# Substitutions in a helical minibinder against EutR

## The starting design

The starting design was a 71-residue helical minibinder directed at EutR, a helix-turn-helix transcriptional activator from Gammaproteobacteria.

Target sequence: MLAMGTMLEEAQPMVSAESVSHQSYRRLLAQAREYVLENSAEPLTVLDLCQQLYVSRRTLQNAFHAILGIGPNAWLKRIRLNAVRRELISPWSERETVKEAAMQWGFWHLGQFATDYQQLFAEKPSMTLHHRLRQWV

Starting binder sequence: MSEEAEEIMEELLEEVIQIAKKIAKKLGKYSPMAEFFISEVKRAAKKGQYFPIMTAYEILKDVVEKYEKEQ

Backbone model:
């Protein structure tokens, strides 16, 4: 979200970009997104994407940078932040603390996590948990 | 954001709104949640923020799936 919008807006569009390359990269990104959505219960790595999509790390990096303006590691970090948000706000979640949810998804430095989370979602993680506890039965 | 990224975001926004309307109409106890996420995703789309829309999609999809399982 924030990284995508900010980074993509700073890049000058390539006037002579190859149409075939962009079609391939868009397909790869759609496949990556589909895979992440189907496997949303666990943290995924760049290696997982490479193996699932049958591409090298270089190809994956090229596709992500060309279309989204960020690399696959940065993209997967945002997926993990998204997963924390899902746990904090979901009506069936058994997570009672921000710390436990963040650590489950690989965020060990909670100050930095909170900053990154707020940057992405425009809301503190504690407020997201408050919404669950206040708004859904 | 690139034109491709905007198209991806707008497709997801459309799906979220469709799911939320289904929930509001058929799953009344979740109607406040659906209305909350409709507001959030429209705000996120105005700011070019893809990931809050993705979160809403995953949560609302799970609500529909759990409701259909209970039927």
């Amino acid at each position: 979200m924030l990284a995508m919008g900010t980074m993509l807006e700073e890049a000058q569009p390539m006037v002579s970009a190859e149409s075939v390359s962009h079609q391939s990269y868009r397909r790869l990104l759609a496949q990556a997104r589909e895979y992440v959505l189907e496997n949303s219960a666990e943290p995924l790595t760049v290696l997982d994407l490479c193996q699932q999509l049958y591409v090298s790390r270089r190809t994956l990096q090229n596709a992500f940078h060309a279309i989204l303006g960020i690399g696959p590691n940065a993209w997967l970090k945002r997926i993990r932040l998204n997963a924390v948000r899902r746990e904090l706000i979901s009506p069936w979640s058994e997570r009672e603390t921000v710390k436990e949810a963040a650590m489950q998804w690989g965020f060990w430095h909670l100050g930095q996590f909170a900053t990154d989370y707020q940057q992405l979602f425009a809301e503190k993680p504690s407020m997201t948990l408050h919404h669950r506890l206040r708004q859904w039965v | 954001m690139s034109e491709e990224a905007e198209e991806i975001m707008e497709e997801l926004l459309e799906e979220v709104i469709q799911i939320a309307k289904k929930i509001a109409k058929k799953l009344g106890k979740y109607s406040p949640m659906a209305e909350f996420f409709i507001s959030e995703v429209k705000r996120a789309a105005k700011k070019g923020q893809y990931f809050p829309i993705m979160t809403a999609y995953e949560i609302l999809k799970d609500v529909v799936e759990k409701y259909e399982k209970e039927q």

All structures and effects described here are predictions from a structural model, plausible but untested by experiment.

Binder helix 3 supplied most of the interface. Its F51, P52 and M54 lay against a hydrophobic patch formed by target L37, I79, L120 and F121. Further along, binder T55 hydrogen-bonded to target N82, E58 formed a salt bridge with target R86, and D62, V63 and K66 gathered around target W92. On helix 1, binder E4 and E7 met target H22 and R26, while helix 2 reached target I89, P91, H131 and W136.

Each variant was made from the best design so far and compared with it.

## E4D

E4D was predicted to bind more tightly and was carried forward. In helix 1, binder E4 had hydrogen-bonded to target H22 and rested against R26 and I67. D4 kept the hydrogen bond and the I67 contact and formed a salt bridge with R26. The shorter side chain probably placed its carboxylate better beside the arginine.

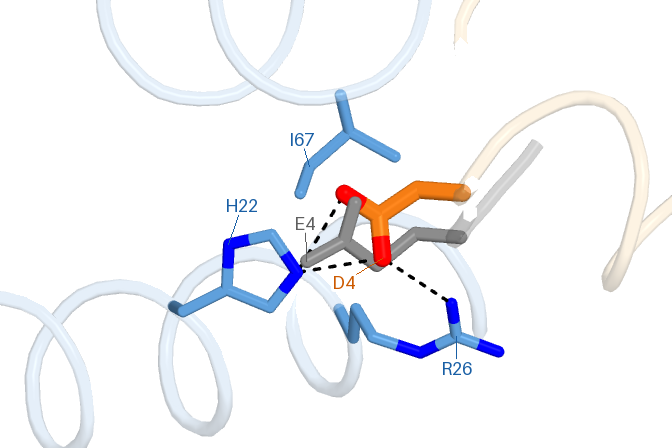
Binder E4D beside target H22, R26 and I67, with the old side chain gray, the new one orange and target residues blue. Throughout, dashed lines are the polar contacts of just the one model drawn; some don't hold up in repeat predictions, and the text doesn't count them.

## M33A+I59M+D62M+K66E

Predicted binding was sharply reduced by M33A+I59M+D62M+K66E, and the complex could not be modelled reliably. Binder M33 had touched target P91 and W136, I59 had covered R86, I89 and S90, and D62 and K66 had flanked W92. Disturbing so much packing around one target loop may explain the loss, though no single substitution could be blamed.

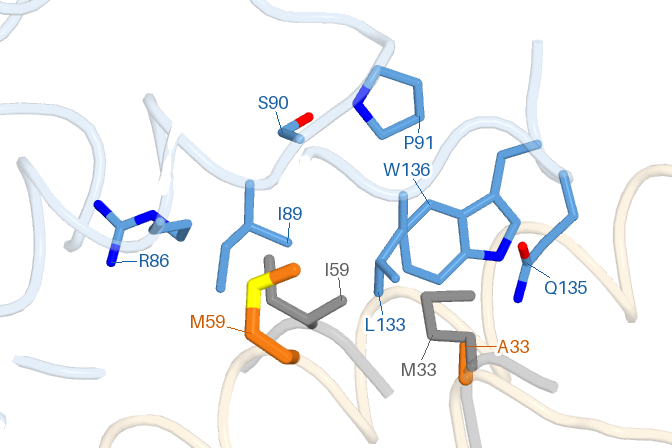
Binder I59M and M33A near target R86, I89, P91 and W136.

## E11D+L12F

E11D+L12F scored far below the best design so far, with no dependable placement on the target. In helix 1, binder E11 had formed a salt bridge with target R26, while L12 only grazed R33. Aspartate may have been too short to reach from this position, or phenylalanine too bulky for its surroundings.

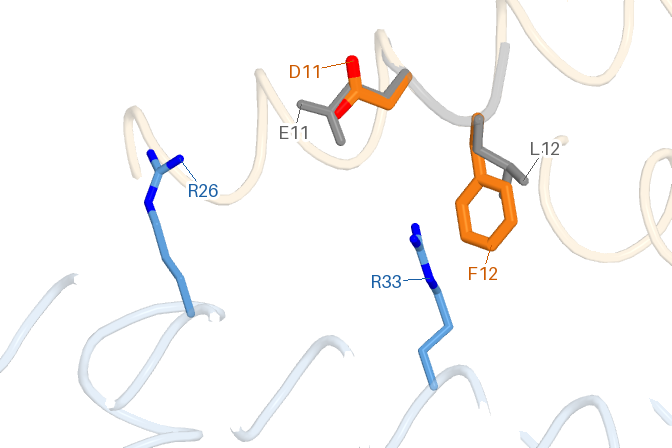
Binder L12F and E11D with target R26 and R33.

## F37Y

F37Y was predicted to bind more weakly. In helix 2, binder F37 had rested against target I89, which Y37 only brushed. Binder M33 and F36 also lost contact with target P91 and H131, respectively, despite gains at D4 and T55. Adding a hydroxyl to this large ring may have unsettled the neighbouring packing.

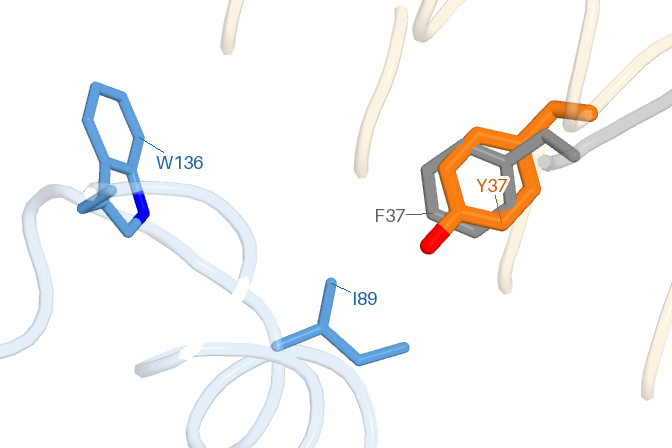
Binder F37Y near target I89 and W136.

## I8L+F37Q+Q49M+K66H

Predicted binding improved with I8L+F37Q+Q49M+K66H, and all four substitutions were kept. In the loop before helix 3, binder Q49 had scarcely reached target L120, whereas M49 settled against F121, a suitable partner for its flexible, nonpolar side chain. H66 preserved the packing of K66 against target W92 and added a hydrogen bond to it.

Binder L8, like I8, made only glancing contacts. Q37 lightly touched target I89 and Q135, so close packing on I89 from this position appeared dispensable. Elsewhere, binder Y30 gained contact with target W136, and E58 lost its salt bridge with R86. M49 and H66 were plausible sources of the gain, but neither was tested alone.

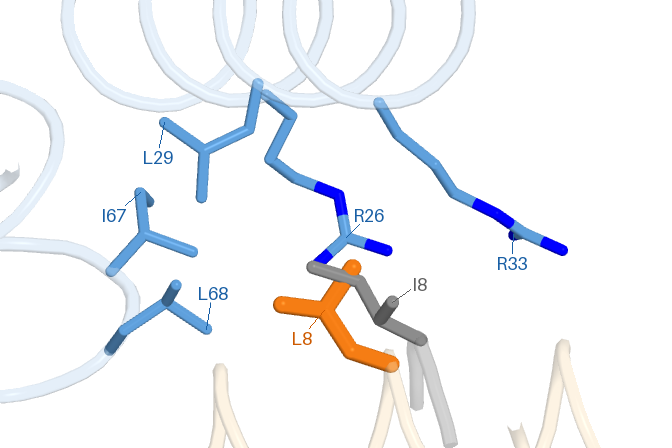
Binder I8L among target R26, L29, R33, I67 and L68.

## M54L+Y57R

M54L+Y57R scored far above the best design so far and took its place. In helix 3, binder M54 had contacted target L37 and I79, while L54 lay against N82. Binder Y57 had lacked a steady partner, but R57 formed a salt bridge with target E34, despite sitting near the positively charged R33.

The new charge pair may have outweighed that repulsion and the loss of the hydrogen bond from binder E58 to target N82. Its contribution could not be separated from that of the leucine.

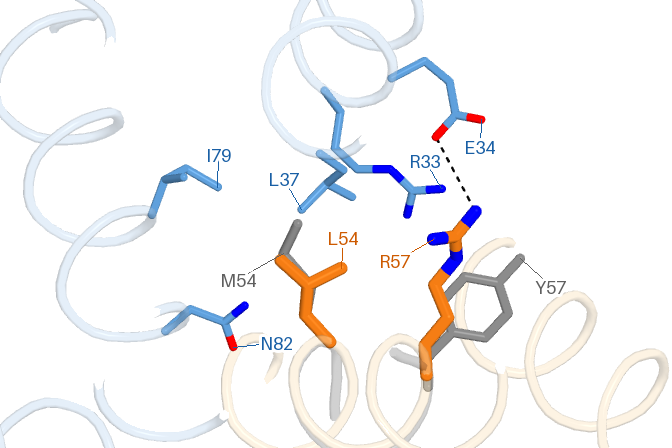
Binder M54L and Y57R with target R33, E34, L37, I79 and N82.

## P52Y+V63Y

P52Y+V63Y was predicted to bind much more weakly. Binder P52 had sat against target F121, whereas Y52 contacted R85 instead. Y63 kept the contact of V63 with target W92 and also reached W136. However, binder E15 lost its salt bridge with target R33, and M49 and L54 lost packing. The two large rings may have kept helix 3 from seating closely.

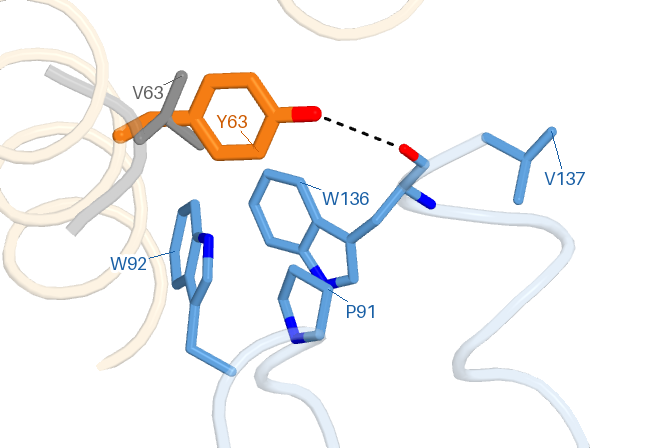
Binder V63Y near target P91, W92 and W136.

## M33L+Y50W

With M33L+Y50W, predicted binding fell steeply. Binder L33 touched target Q135, where M33 had only skimmed W136. In helix 3, binder Y50 had hydrogen-bonded to target R33, but W50, lacking the hydroxyl, found no lasting partner.

The binder shifted, gaining some packing while E11 and E15 lost their salt bridges with target R26 and R33. Y50 may have helped hold this side of the interface in place, although L33 could also have caused the movement.

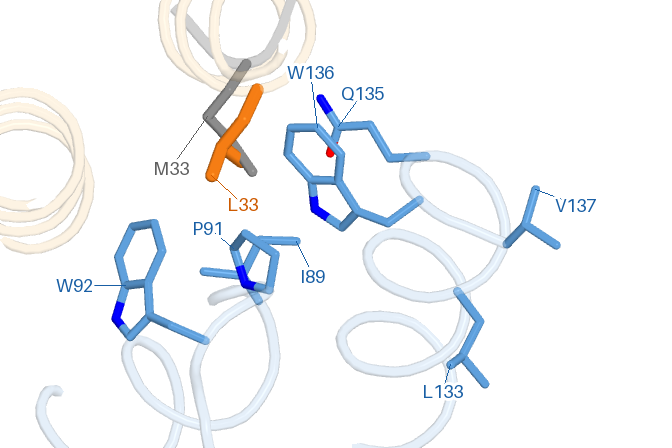
Binder M33L near target W92, Q135 and W136.

## E7V+E58P+V63A+H66F

E7V+E58P+V63A+H66F scored far lower and yielded no trustworthy complex. The substitutions removed the acids at binder E7 and E58, which had paired with target R26 and R86. Beside target W92, they shrank V63 and took away the hydrogen-bonding ability of H66. Proline was also likely to strain helix 3, leaving several possible causes.

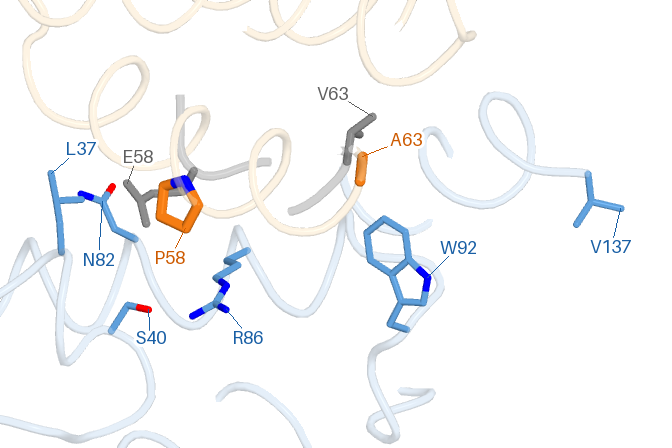
Binder E58P and V63A with target L37, N82, R86 and W92.

## L8M+L12K+P52A+R57Y

Much weaker binding was predicted for L8M+L12K+P52A+R57Y, whose position on the target was uncertain. Binder L8 had leaned on target R26, and P52 on F121. Returning to Y57 removed the charge that paired with target E34, while K12 introduced a positive charge where leucine had grazed target R33. Both electrostatic changes were plausibly unfavorable.

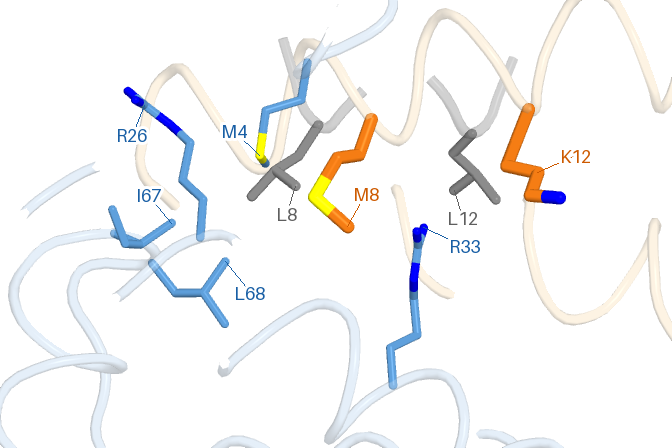
Binder L8M and L12K near target R26, R33, I67 and L68.

## D4E+F36L+Y50P+H66Q

D4E+F36L+Y50P+H66Q greatly reduced predicted binding, and no convincing binding mode emerged. D4E reversed an earlier gain beside target H22 and R26. Proline could not reproduce the hydrogen bond from binder Y50 to target R33, and Q66 removed the ring that had met target W92. Binder F36 had no steady target contact at this stage, so its part was unclear.

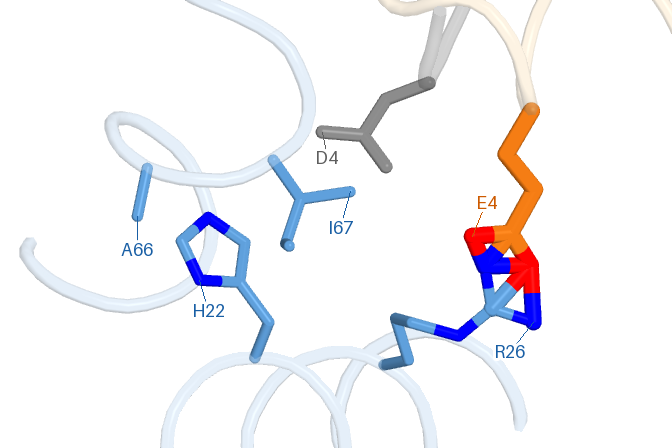
Binder D4E with target H22, R26, A66 and I67.

## P32L

P32L scored above the best design so far and was retained. Neither residue at this helix 2 position made a steady contact with the target, so the contacts did not explain the gain. Leucine may have favored the local helical structure.

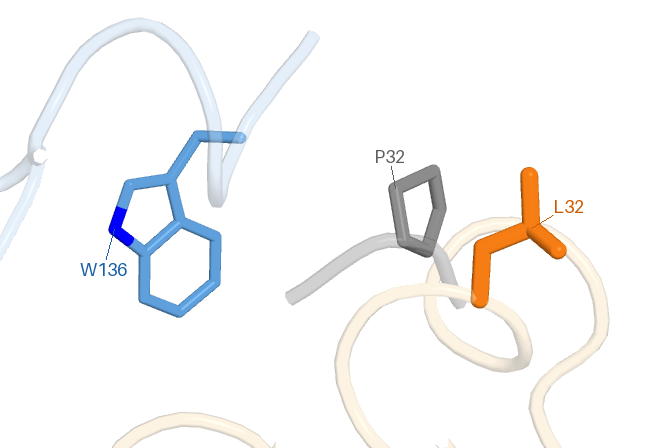
Binder P32L shown with target W136.

## L8E+P52A+D62M+H66S

L8E+P52A+D62M+H66S was predicted to bind far more weakly and could not be placed with confidence. Binder L8, P52 and H66 had lain against target R26, F121 and W92, respectively. D62 had both touched W92 and formed a salt bridge with target R86. Losing that charge, together with nonpolar surface at several sites, may have been too costly.

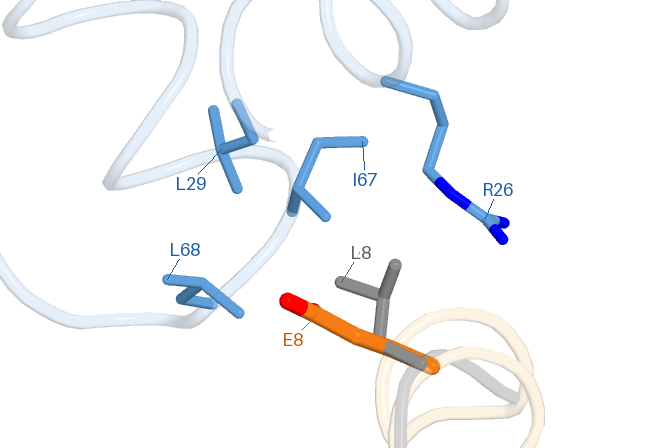
Binder L8E near target R26, L29, I67 and L68, with the variant overlaid on the earlier design's pose.

## D62H+H66F

D62H+H66F scored well below the best design so far, with a large drop and no reliable complex. Both binder positions had contacted target W92, and D62 had also paired with target R86. Histidine could not supply that negative charge, and two new rings one helical turn apart may have crowded the tryptophan.

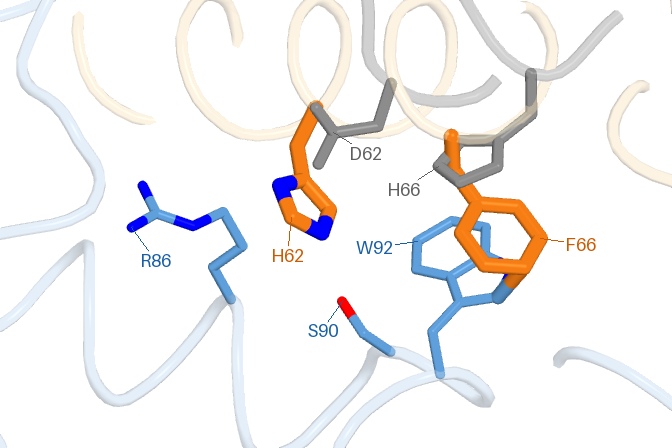
Binder D62H and H66F with target R86, S90 and W92.

## E7K+T55R

Predicted binding dropped heavily with E7K+T55R, and the binder's orientation was unresolved. Binder E7 had formed a salt bridge with target R26, while T55 had hydrogen-bonded to N82 and nestled against R85. Both substitutions put positive charges beside target arginines, making repulsion a likely cause. R55 may also have been too large for the threonine's place.

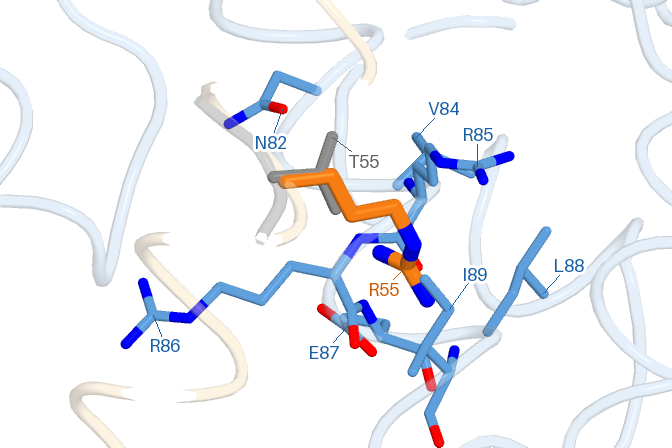
Binder T55R near target N82, R85 and R86, with the variant overlaid on the earlier design's pose.

## E58P

E58P alone was predicted to bind much more weakly. Binder P58 still touched target L37 and R86 but could not form the glutamate's salt bridge. Despite new contacts elsewhere, binder E15 and Y50 lost their bonds to target R33. An earlier variant had improved while losing the same R86 salt bridge, so distortion of helix 3 by proline was probably an important part of the cost.

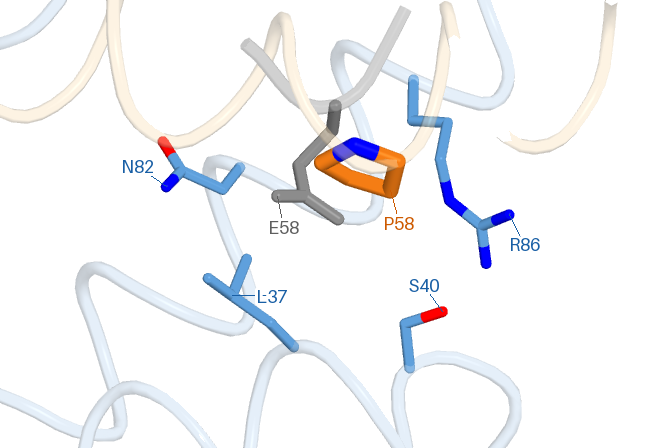
Binder E58P with target L37, S40, N82 and R86.

## The final design

The best design overall carried E4D+I8L+P32L+F37Q+Q49M+M54L+Y57R+K66H. It was predicted to bind far more tightly than the starting design, and its interface was modelled with confidence.

Final binder sequence: MSEDAEELMEELLEEVIQIAKKIAKKLGKYSLMAEFQISEVKRAAKKGMYFPILTAREILKDVVEHYEKEQ

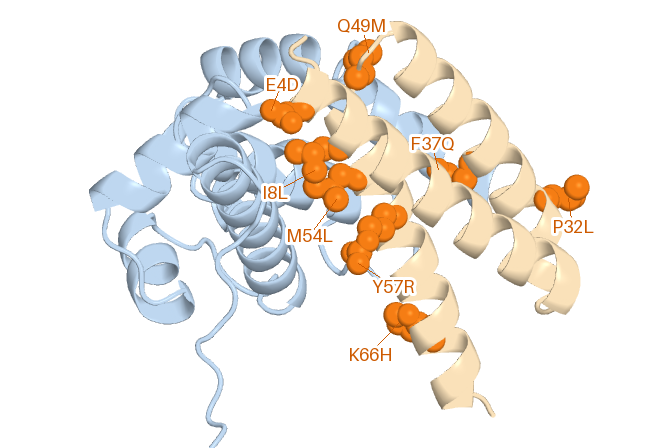
The whole final complex, with the target pale blue, the binder pale orange and side chains that differ from the start shown as orange spheres.

## What EutR wants from a binder

The predictions favored an intact helix 3 with nonpolar side chains at and just ahead of its start. Binder M49, F51, P52 and L54 covered the patch containing target L37, I79, L120 and F121. Small, polar T55 suited target N82, while I59, V63 and H66 supplied moderately sized packing groups around target I89 and W92.

They also favored acids facing the target's arginines: binder D4, E7 and E11 at R26, E15 at R33, and E58 and D62 at R86. The hydroxyl of binder Y50 bonded to target R33, and binder R57 provided a positive partner for target E34.

The clearest things to avoid were proline at binder position 58 and, less severely, tyrosine at 37. Variants with positive charges at 7 and 55, large rings at 52 and 63, or replacements for Y50 or D62 were also disfavored, although those substitutions were tested only in combinations.